# Redesigning a nanobody against an archaeal PRC-barrel protein

The target was a PRC-barrel domain-containing protein from Archaea.

Target sequence: MSGKEAIPRSKLIGMQVYNPDGTYVGKIEDLAFIPGEKEILVKVRDRYGRSTDVEWDNLGGVGDIVILKEKVEVKPPPEKEKVICPTCGKPATYIQQYKRWYCYNCKKYL

Starting nanobody (numbered sequentially, like the target): QVQLVESGGGSVQAGGSLRLSCAASGRTISDYFMAWFRQAPGKERENVAVISWGGRNTYYAESVKGRFTISRDNAKNTVYLQMNSLKPEDTAVYYCAALKLVGYSFNNEYYYDYWGQGTQVTVSS

Folding the sequences together gives this model.
């Protein structure tokens, strides 16, 4: 990031987060602090609705989206869990052959 | 509906430059990821470059980093690909594509909603 422009928390919330290889991680939903430590954790909600912590120092290119410096894996839930498509809000279907969740309404894999 | 039309393709000698344009119509593309893909004969279509809706983030395939530059002009509803130091391996049909940003991998062709018809780029040695 060239330049030293401060970014307000409200701008970060809702930003989409991607890995360096272009794969989607999730949306920033909150910032978290551990009392007594200076580290900031970025709470990212993935496409399955689960939250994962991304270290502040792993935020690379912050612009219209966030691109991480190092990849964070987003593992799909087990097939027996109920998964809701985050785009349309309808239930997704587990496709056994590919071990991935598919939204028939959006016609896309999660 | 978004219609995408590529232009600027053609033949050029290795080491040369070309600038591709992608004009969009029907709707503004100001809230879309825009991307260039290419397909050489007998090969799978591959992502070349991606630019976020505001132009603040870009992504490039390793094979083109440092040689190609993606840009956009939202006021003209147009996306560009500046291709420098062209190699015979860059010979392909180049496609412009648009993705409404909804949390999908931005370099995966299967998620792109709108596609142009393509423009041929031929690089001779």
């Amino acid at each position: 990031m060239s330049g030293k422009e401060a970014i307000p928390r409200s701008k970060l919330i809702g930003m989409q987060v991607y890995n360096p290889d272009g794969t989607y991680v999730g949306k920033i939903e909150d910032l978290a602090f551990i009392p007594g430590e200076k580290e900031i954790l970025v709470k990212v909600r993935d496409r399955y609705g689960r939250s994962t912590d991304v270290e502040w120092d792993n935020l690379g290119g912050v612009g219209d989206i966030v691109i991480l410096k190092e990849k964070v894996e987003v593992k799909p839930p087990p097939e027996k869990e109920k998964v809701i498509c985050p785009t349309c809000g309808k239930p997704a279907t587990y496709i056994q052959q590919y071990k991935r969740w598919y939204c028939y309404n959006c016609k896309k894999y999660l | 509906q978004v219609q995408l039309v590529e232009s600027g393709g053609g033949s050029v000698q290795a080491g040369g430059s070309l600038r591709l344009s992608c004009a969009a119509s029907g709707r503004t593309i100001s809230d879309y990821f825009m991307a260039w893909f290419r397909q050489a004969p007998g090969k799978e279509r591959e992502n070349v470059a991606v630019i976020s809706w505001g132009g603040r983030n870009t992504y490039y395939a390793e094979s083109v980093k440092g040689r190609f530059t993606i840009s956009r002009d939202n006021a003209k509803n147009t996306v560009y690909l500046q291709m420098n130091s062209l190699k015979p391996e860059d010979t392909a049909v180049y496609y412009c594509a648009a993705l409404k940003l909804v949390g999908y991998s931005f370099n995966n062709e299967y998620y792109y909603d709108y596609w142009g018809q393509g423009t041929q780029v031929t690089v001779s040695s």

All structures and binding effects here were predicted by computer, not measured in a laboratory.

## Contacts from CDR3 and CDR2

The first variant was V102T+N107T, in the binder's CDR3. Val102 had only grazed the target's Gln16 and Thr87, while Asn107 hydrogen-bonded to the target's Asp21 backbone. With these changes, predicted binding went up, making this the running best. Thr107 kept its bond, Thr102 packed against and hydrogen-bonded to Gln16, and the binder's Gly103 gained backbone bonds to target Tyr18 and Arg47. Threonine adds a hydroxyl to a valine-like shape, which plausibly suited Gln16, though neither change was tested alone.

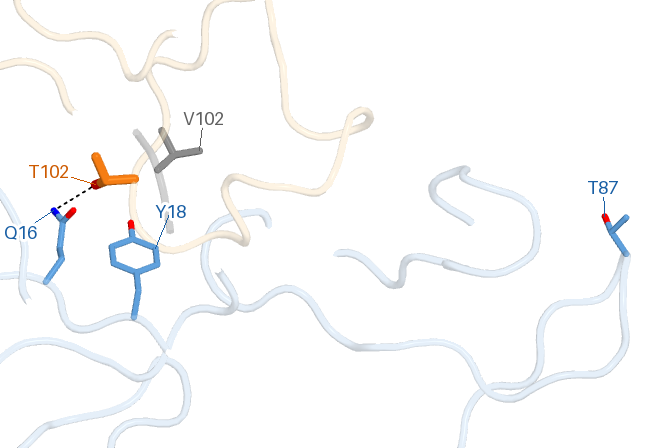
V102T near target Gln16, Tyr18 and Thr87, with the old side chain gray, the new one orange and target residues blue. Only one of the repeated predictions is pictured each time, with dashes for its possible hydrogen bonds; a bond that most other predictions lack is treated as absent in the text.

S52N+W53L altered CDR2, where Ser52 hydrogen-bonded to the target's Asp64 and Trp53 lay against Asp64 and Ile65. This variant fell far short of the running best in predicted binding. No reliable complex emerged. Asparagine may have crowded Asp64, or leucine may have covered too little surface.

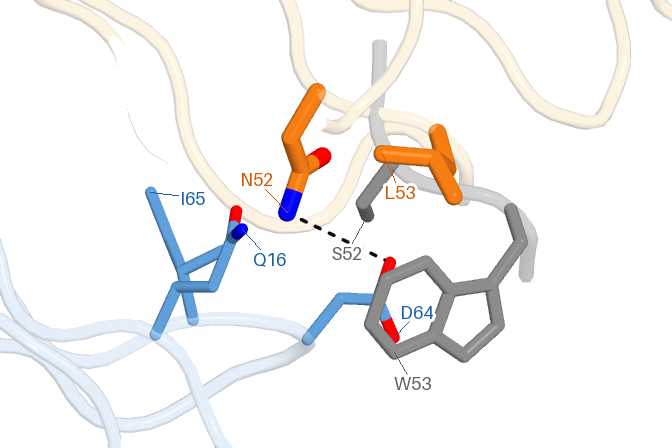
S52N+W53L with target Gln16, Asp64 and Ile65.

S52K+N57F replaced the same serine along with Asn57, which hydrogen-bonded to the target backbone at Gly61, Asp64 and Ile65. Introducing the pair sharply decreased predicted affinity. The binder's placement became uncertain. Both new side chains are larger, and phenylalanine's cannot make asparagine's hydrogen bonds, so either could have been responsible.

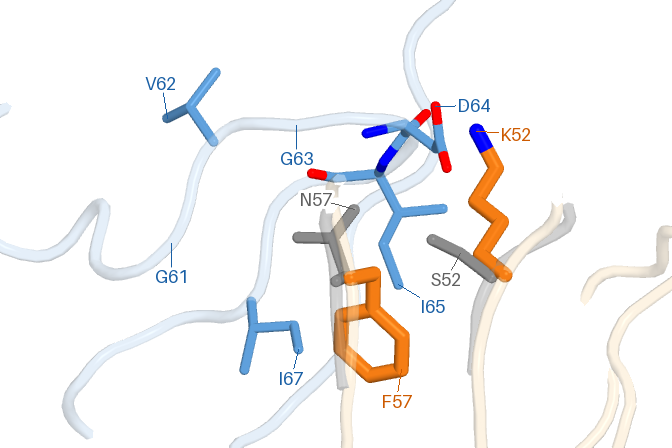
S52K+N57F near the target stretch from Gly61 to Ile65.

T107G removed the CDR3 side chain that bonded to the target's Asp21 backbone. When the binder took on this change, its modelled engagement was impaired. The binder shifted, and Gly107 merely brushed target Gly22. Losing the hydroxyl, and perhaps loosening the loop, was the likely cost.

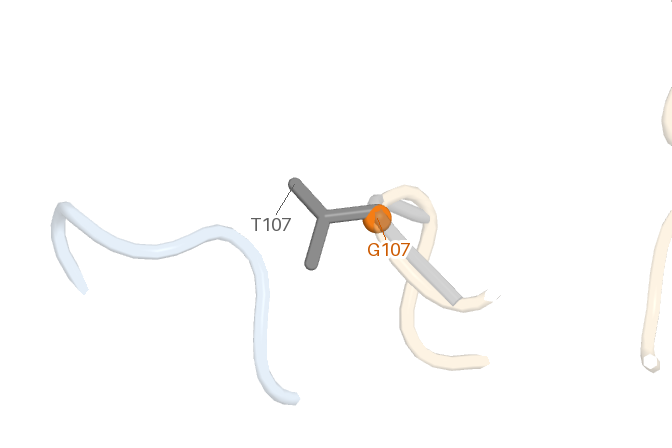
T107G, with no target residue near enough to be drawn.

## Position 52 and the target's Asp64

S52N+Y59F changed the serine bonded to Asp64 and removed the hydroxyl from the binder's Tyr59, which rested on target Asp21. Predicted binding went down steeply. The complex had no dependable arrangement. Suspicion fell on Asn52, shared with S52N+W53L, but Phe59 could not be cleared.

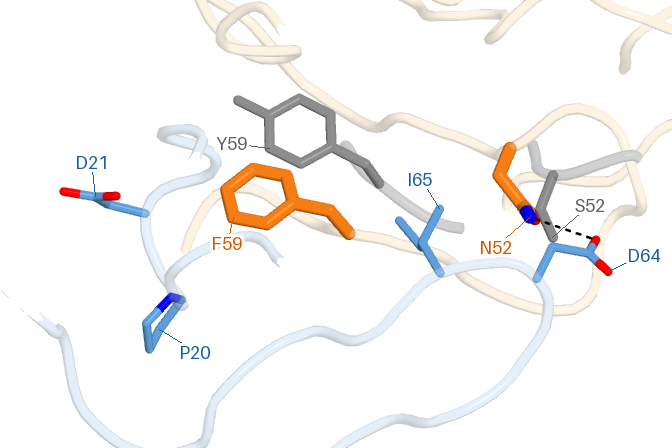
S52N+Y59F with target Pro20, Asp21, Asp64 and Ile65.

S52K alone put a positive charge in place of the hydroxyl that met Asp64. This binder badly underperformed the running best in predicted binding. It found no convincing position, so lysine by itself was enough to account for the S52K+N57F result. The site probably had too little room for a long side chain.

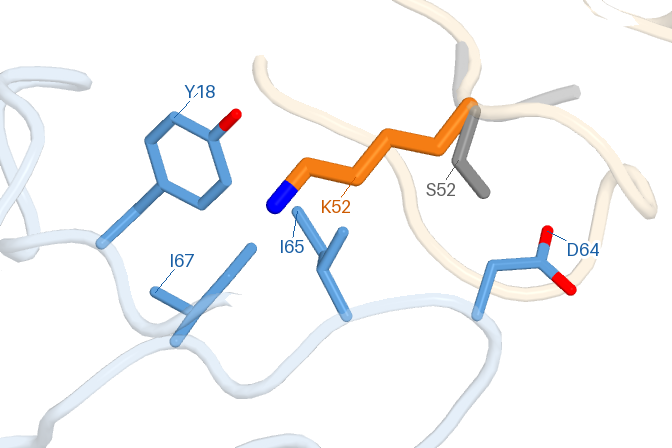
S52K among target Tyr18, Asp64, Ile65 and Ile67.

S52R replaced that serine's contact with arginine, a common partner for aspartate. Introducing it greatly decreased computed affinity. Again no trustworthy complex formed, suggesting that fit mattered more here than opposite charge.

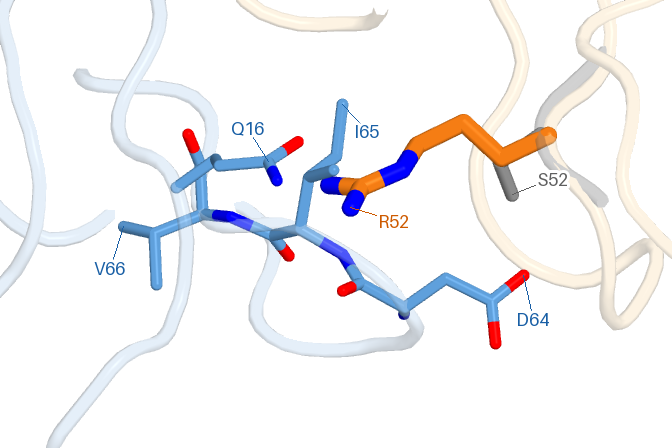
S52R near target Asp64, Ile65 and Val66.

## The surface around Tyr18 and Gly22

F106Y+Y111F added a hydroxyl to one CDR3 ring and took one from another. Phe106 had packed against target Tyr18 and Gly22, with a backbone-to-backbone bond to Gly22, while Tyr111 lightly touched the target's Tyr104. Predicted engagement was impaired. The binder moved, neither new residue held a lasting contact, and its Phe33, Trp53 and Asn57 also lost interactions. A hydroxyl at 106 may have been hard to bury, although Phe111 could also have contributed.

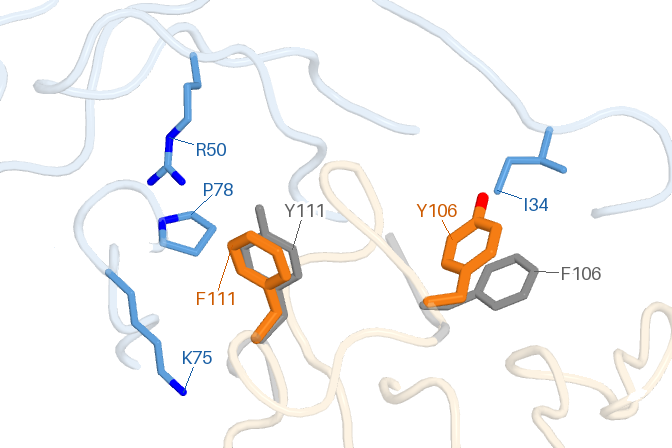
F106Y+Y111F with target Ile34, Arg50, Lys75 and Pro78.

F33Y+N57V changed the CDR1 ring lying on target Tyr18 and Ile65, together with the asparagine bonded to the target backbone. Modelled binding dropped a long way. No credible docking remained. An added hydroxyl may have disturbed the hydrophobic patch, or valine's lack of a polar group may have left that backbone unpaired.

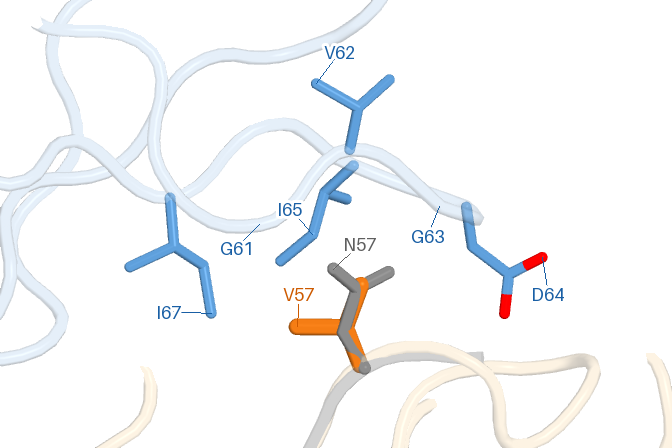
N57V beside target Gly61 through Ile65, and Ile67.

T102V+T107L swapped the threonines bonded to target Gln16 and the Asp21 backbone for nonpolar residues. This variant underperformed the running best in predicted binding. Val102 still lay against Gln16 and Leu107 against Asp21 and Gly22, but both hydrogen bonds disappeared, as did the bond from binder Gly103 to Tyr18. Packing apparently could not replace the polar contacts.

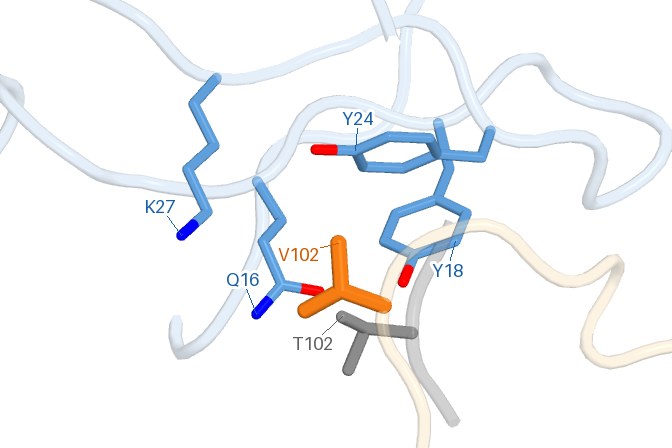
T102V near target Gln16, Tyr18 and Tyr24.

N57D+G103R placed charges at Asn57, which held the target backbone around Asp64, and Gly103, whose backbone bonded to target Tyr18 and Arg47. Introducing them decreased predicted affinity. In a shifted complex, Asp57 still bonded to the target backbone but sat near the like-charged Asp64. Arg103 lay against target Tyr24 and Tyr104 without glycine's bonds. Either repulsion or those lost bonds could explain the decline.

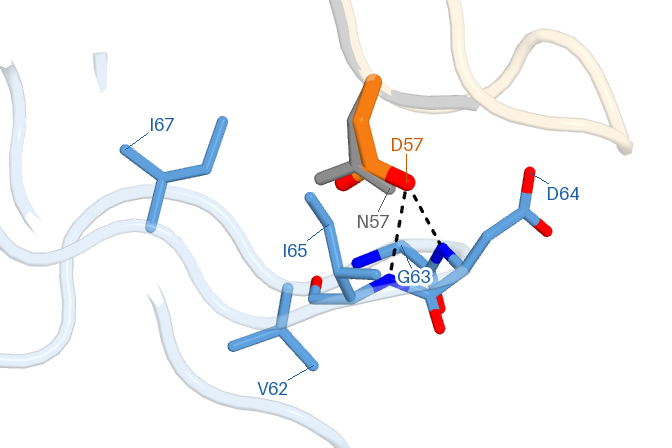
N57D with target Gly63, Asp64, Ile65 and Ile67.

## The CDR2 turn

S52N+R56Y changed two partners of the target's Asp64: the hydrogen-bonding Ser52 and Arg56, which formed a salt bridge with it. Predicted engagement was severely impaired. The binder could not be placed with confidence. Tyrosine cannot make that salt bridge, but Asn52 had accompanied every such loss in which it was tried, so the cause remained ambiguous.

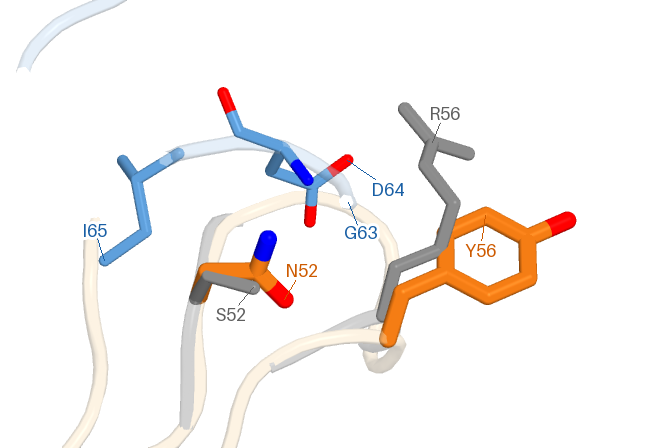
S52N+R56Y beside target Gly63, Asp64 and Ile65.

N57L+Y110T replaced the backbone-binding asparagine and the CDR3 residue Tyr110, which only skimmed the target's Tyr102. Computed binding went down heavily. No well-defined complex was found. Leucine is close to asparagine in size but lacks its amide, making lost hydrogen bonds a reasonable guess, though Thr110 may have played a part.

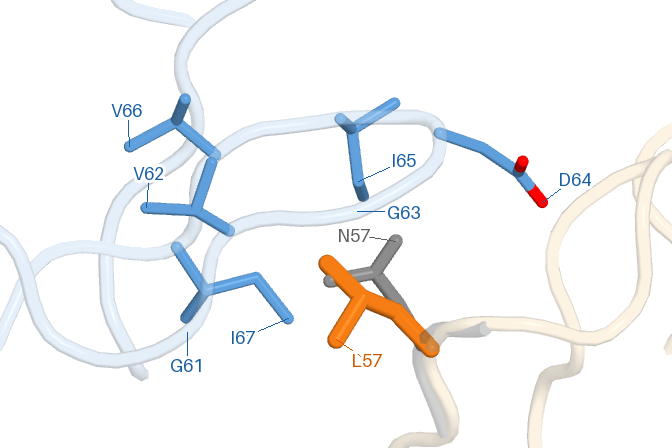
N57L near the target stretch from Gly61 to Ile67.

W53R+G54L altered the tryptophan covering target Asp64 and Ile65 and the glycine whose backbone bonded to Asp64. This binder trailed the running best by a wide margin in predicted binding. Its position was unresolved. Arginine may have been a poor cover for Ile65, and leucine may have distorted a turn that relied on glycine.

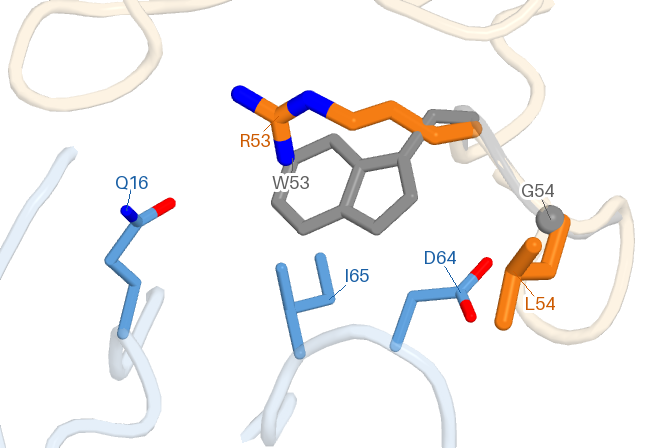
W53R+G54L with target Gln16, Asp64 and Ile65.

## CDR3 and the Ile65 patch

L101P changed a CDR3 leucine that by then made only glancing contact with target Gln97. Introducing proline increased predicted affinity, and this became the running best. The binder shifted and the Pro101 backbone bonded to target Gln16, while Thr102 stopped packing against Gln16 and Gly103 lost its bond to Tyr18. That trade does not clearly explain the gain; proline may have stiffened the loop in a useful shape.

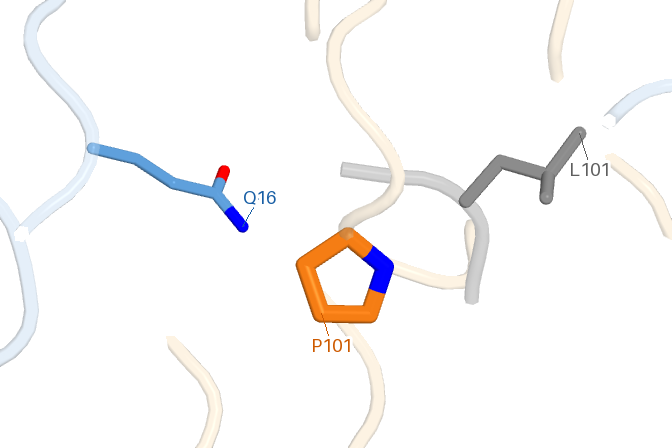
L101P beside target Gln16.

F106V shrank the ring that sat on target Tyr18 and Gly22. With this change, modelled engagement was impaired. Val106 kept both contacts and the backbone bond to Gly22, but neighboring Ser105 lost its own bond to Gly22. The binder's Asn57 and Tyr59 gained some packing, yet valine probably filled the space less well than phenylalanine.

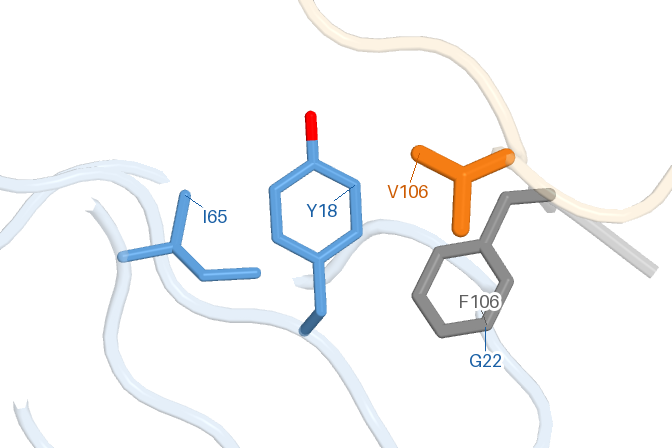
F106V with target Tyr18, Gly22 and Ile65.

S52T+N108D changed the serine bonded to target Asp64 and a CDR3 asparagine with no persistent target contact. Predicted binding went up, and both changes were kept. Thr52 preserved the Asp64 bond and added packing against Ile65, while Asp108 likewise made no lasting contact. Threonine's extra methyl group is the more obvious explanation, but the two effects were never separated.

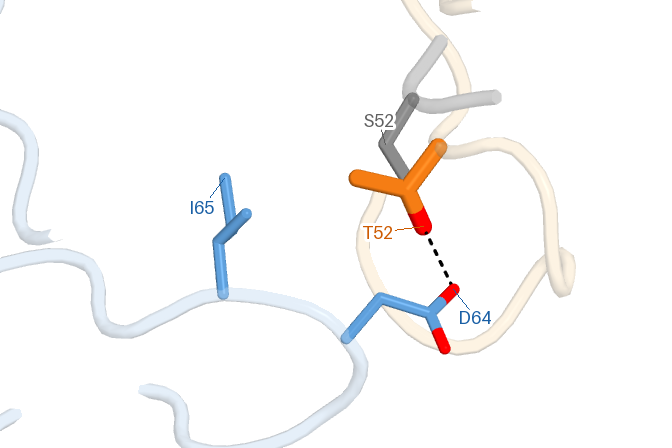
S52T beside target Asp64 and Ile65.

## What this target wants

The best design overall carried S52T+L101P+V102T+N107T+N108D. Its predicted binding was far better than the starting nanobody's, and its interface was modelled with confidence.

Final sequence: QVQLVESGGGSVQAGGSLRLSCAASGRTISDYFMAWFRQAPGKERENVAVITWGGRNTYYAESVKGRFTISRDNAKNTVYLQMNSLKPEDTAVYYCAALKPTGYSFTDEYYYDYWGQGTQVTVSS

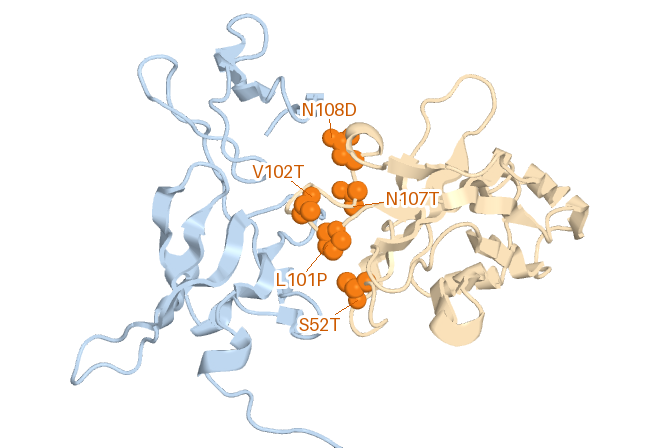
The final complex, with the target pale blue, the binder pale orange and side chains that differ from the start as orange spheres.

Above all, the predictions favored a close-fitting CDR2 around the target's Asp64 and Ile65. Binder position 52 did best with a small hydroxyl-bearing residue, serine or threonine. Trp53 supplied packing, Gly54 and Gly55 backbone bonds, Arg56 a salt bridge, and Asn57 bonds to the target backbone. The case for keeping these residues rests on their contacts and, for all but Gly55, on variants with paired changes.

On the surface formed by target Tyr18, Gly22 and Ile65, the predictions favored phenylalanine at binder positions 33 and 106. Nearby they favored proline at 101, glycine at 103, and threonine at 102 and 107, the latter reaching the target's Asp21 backbone. The binder's Tyr110, Tyr111 and Asp113 completed the final interface at target Arg100, Lys108 and Tyr109, though their contributions were not isolated.

The clearest things to avoid, by these predictions, were lysine or arginine at binder position 52, valine at 106 and glycine at 107. Asparagine at 52, hydrophobic or acidic residues at 57, and an extra ring hydroxyl at 33 or 106 also appeared only in variants predicted to bind less well, but always alongside another change.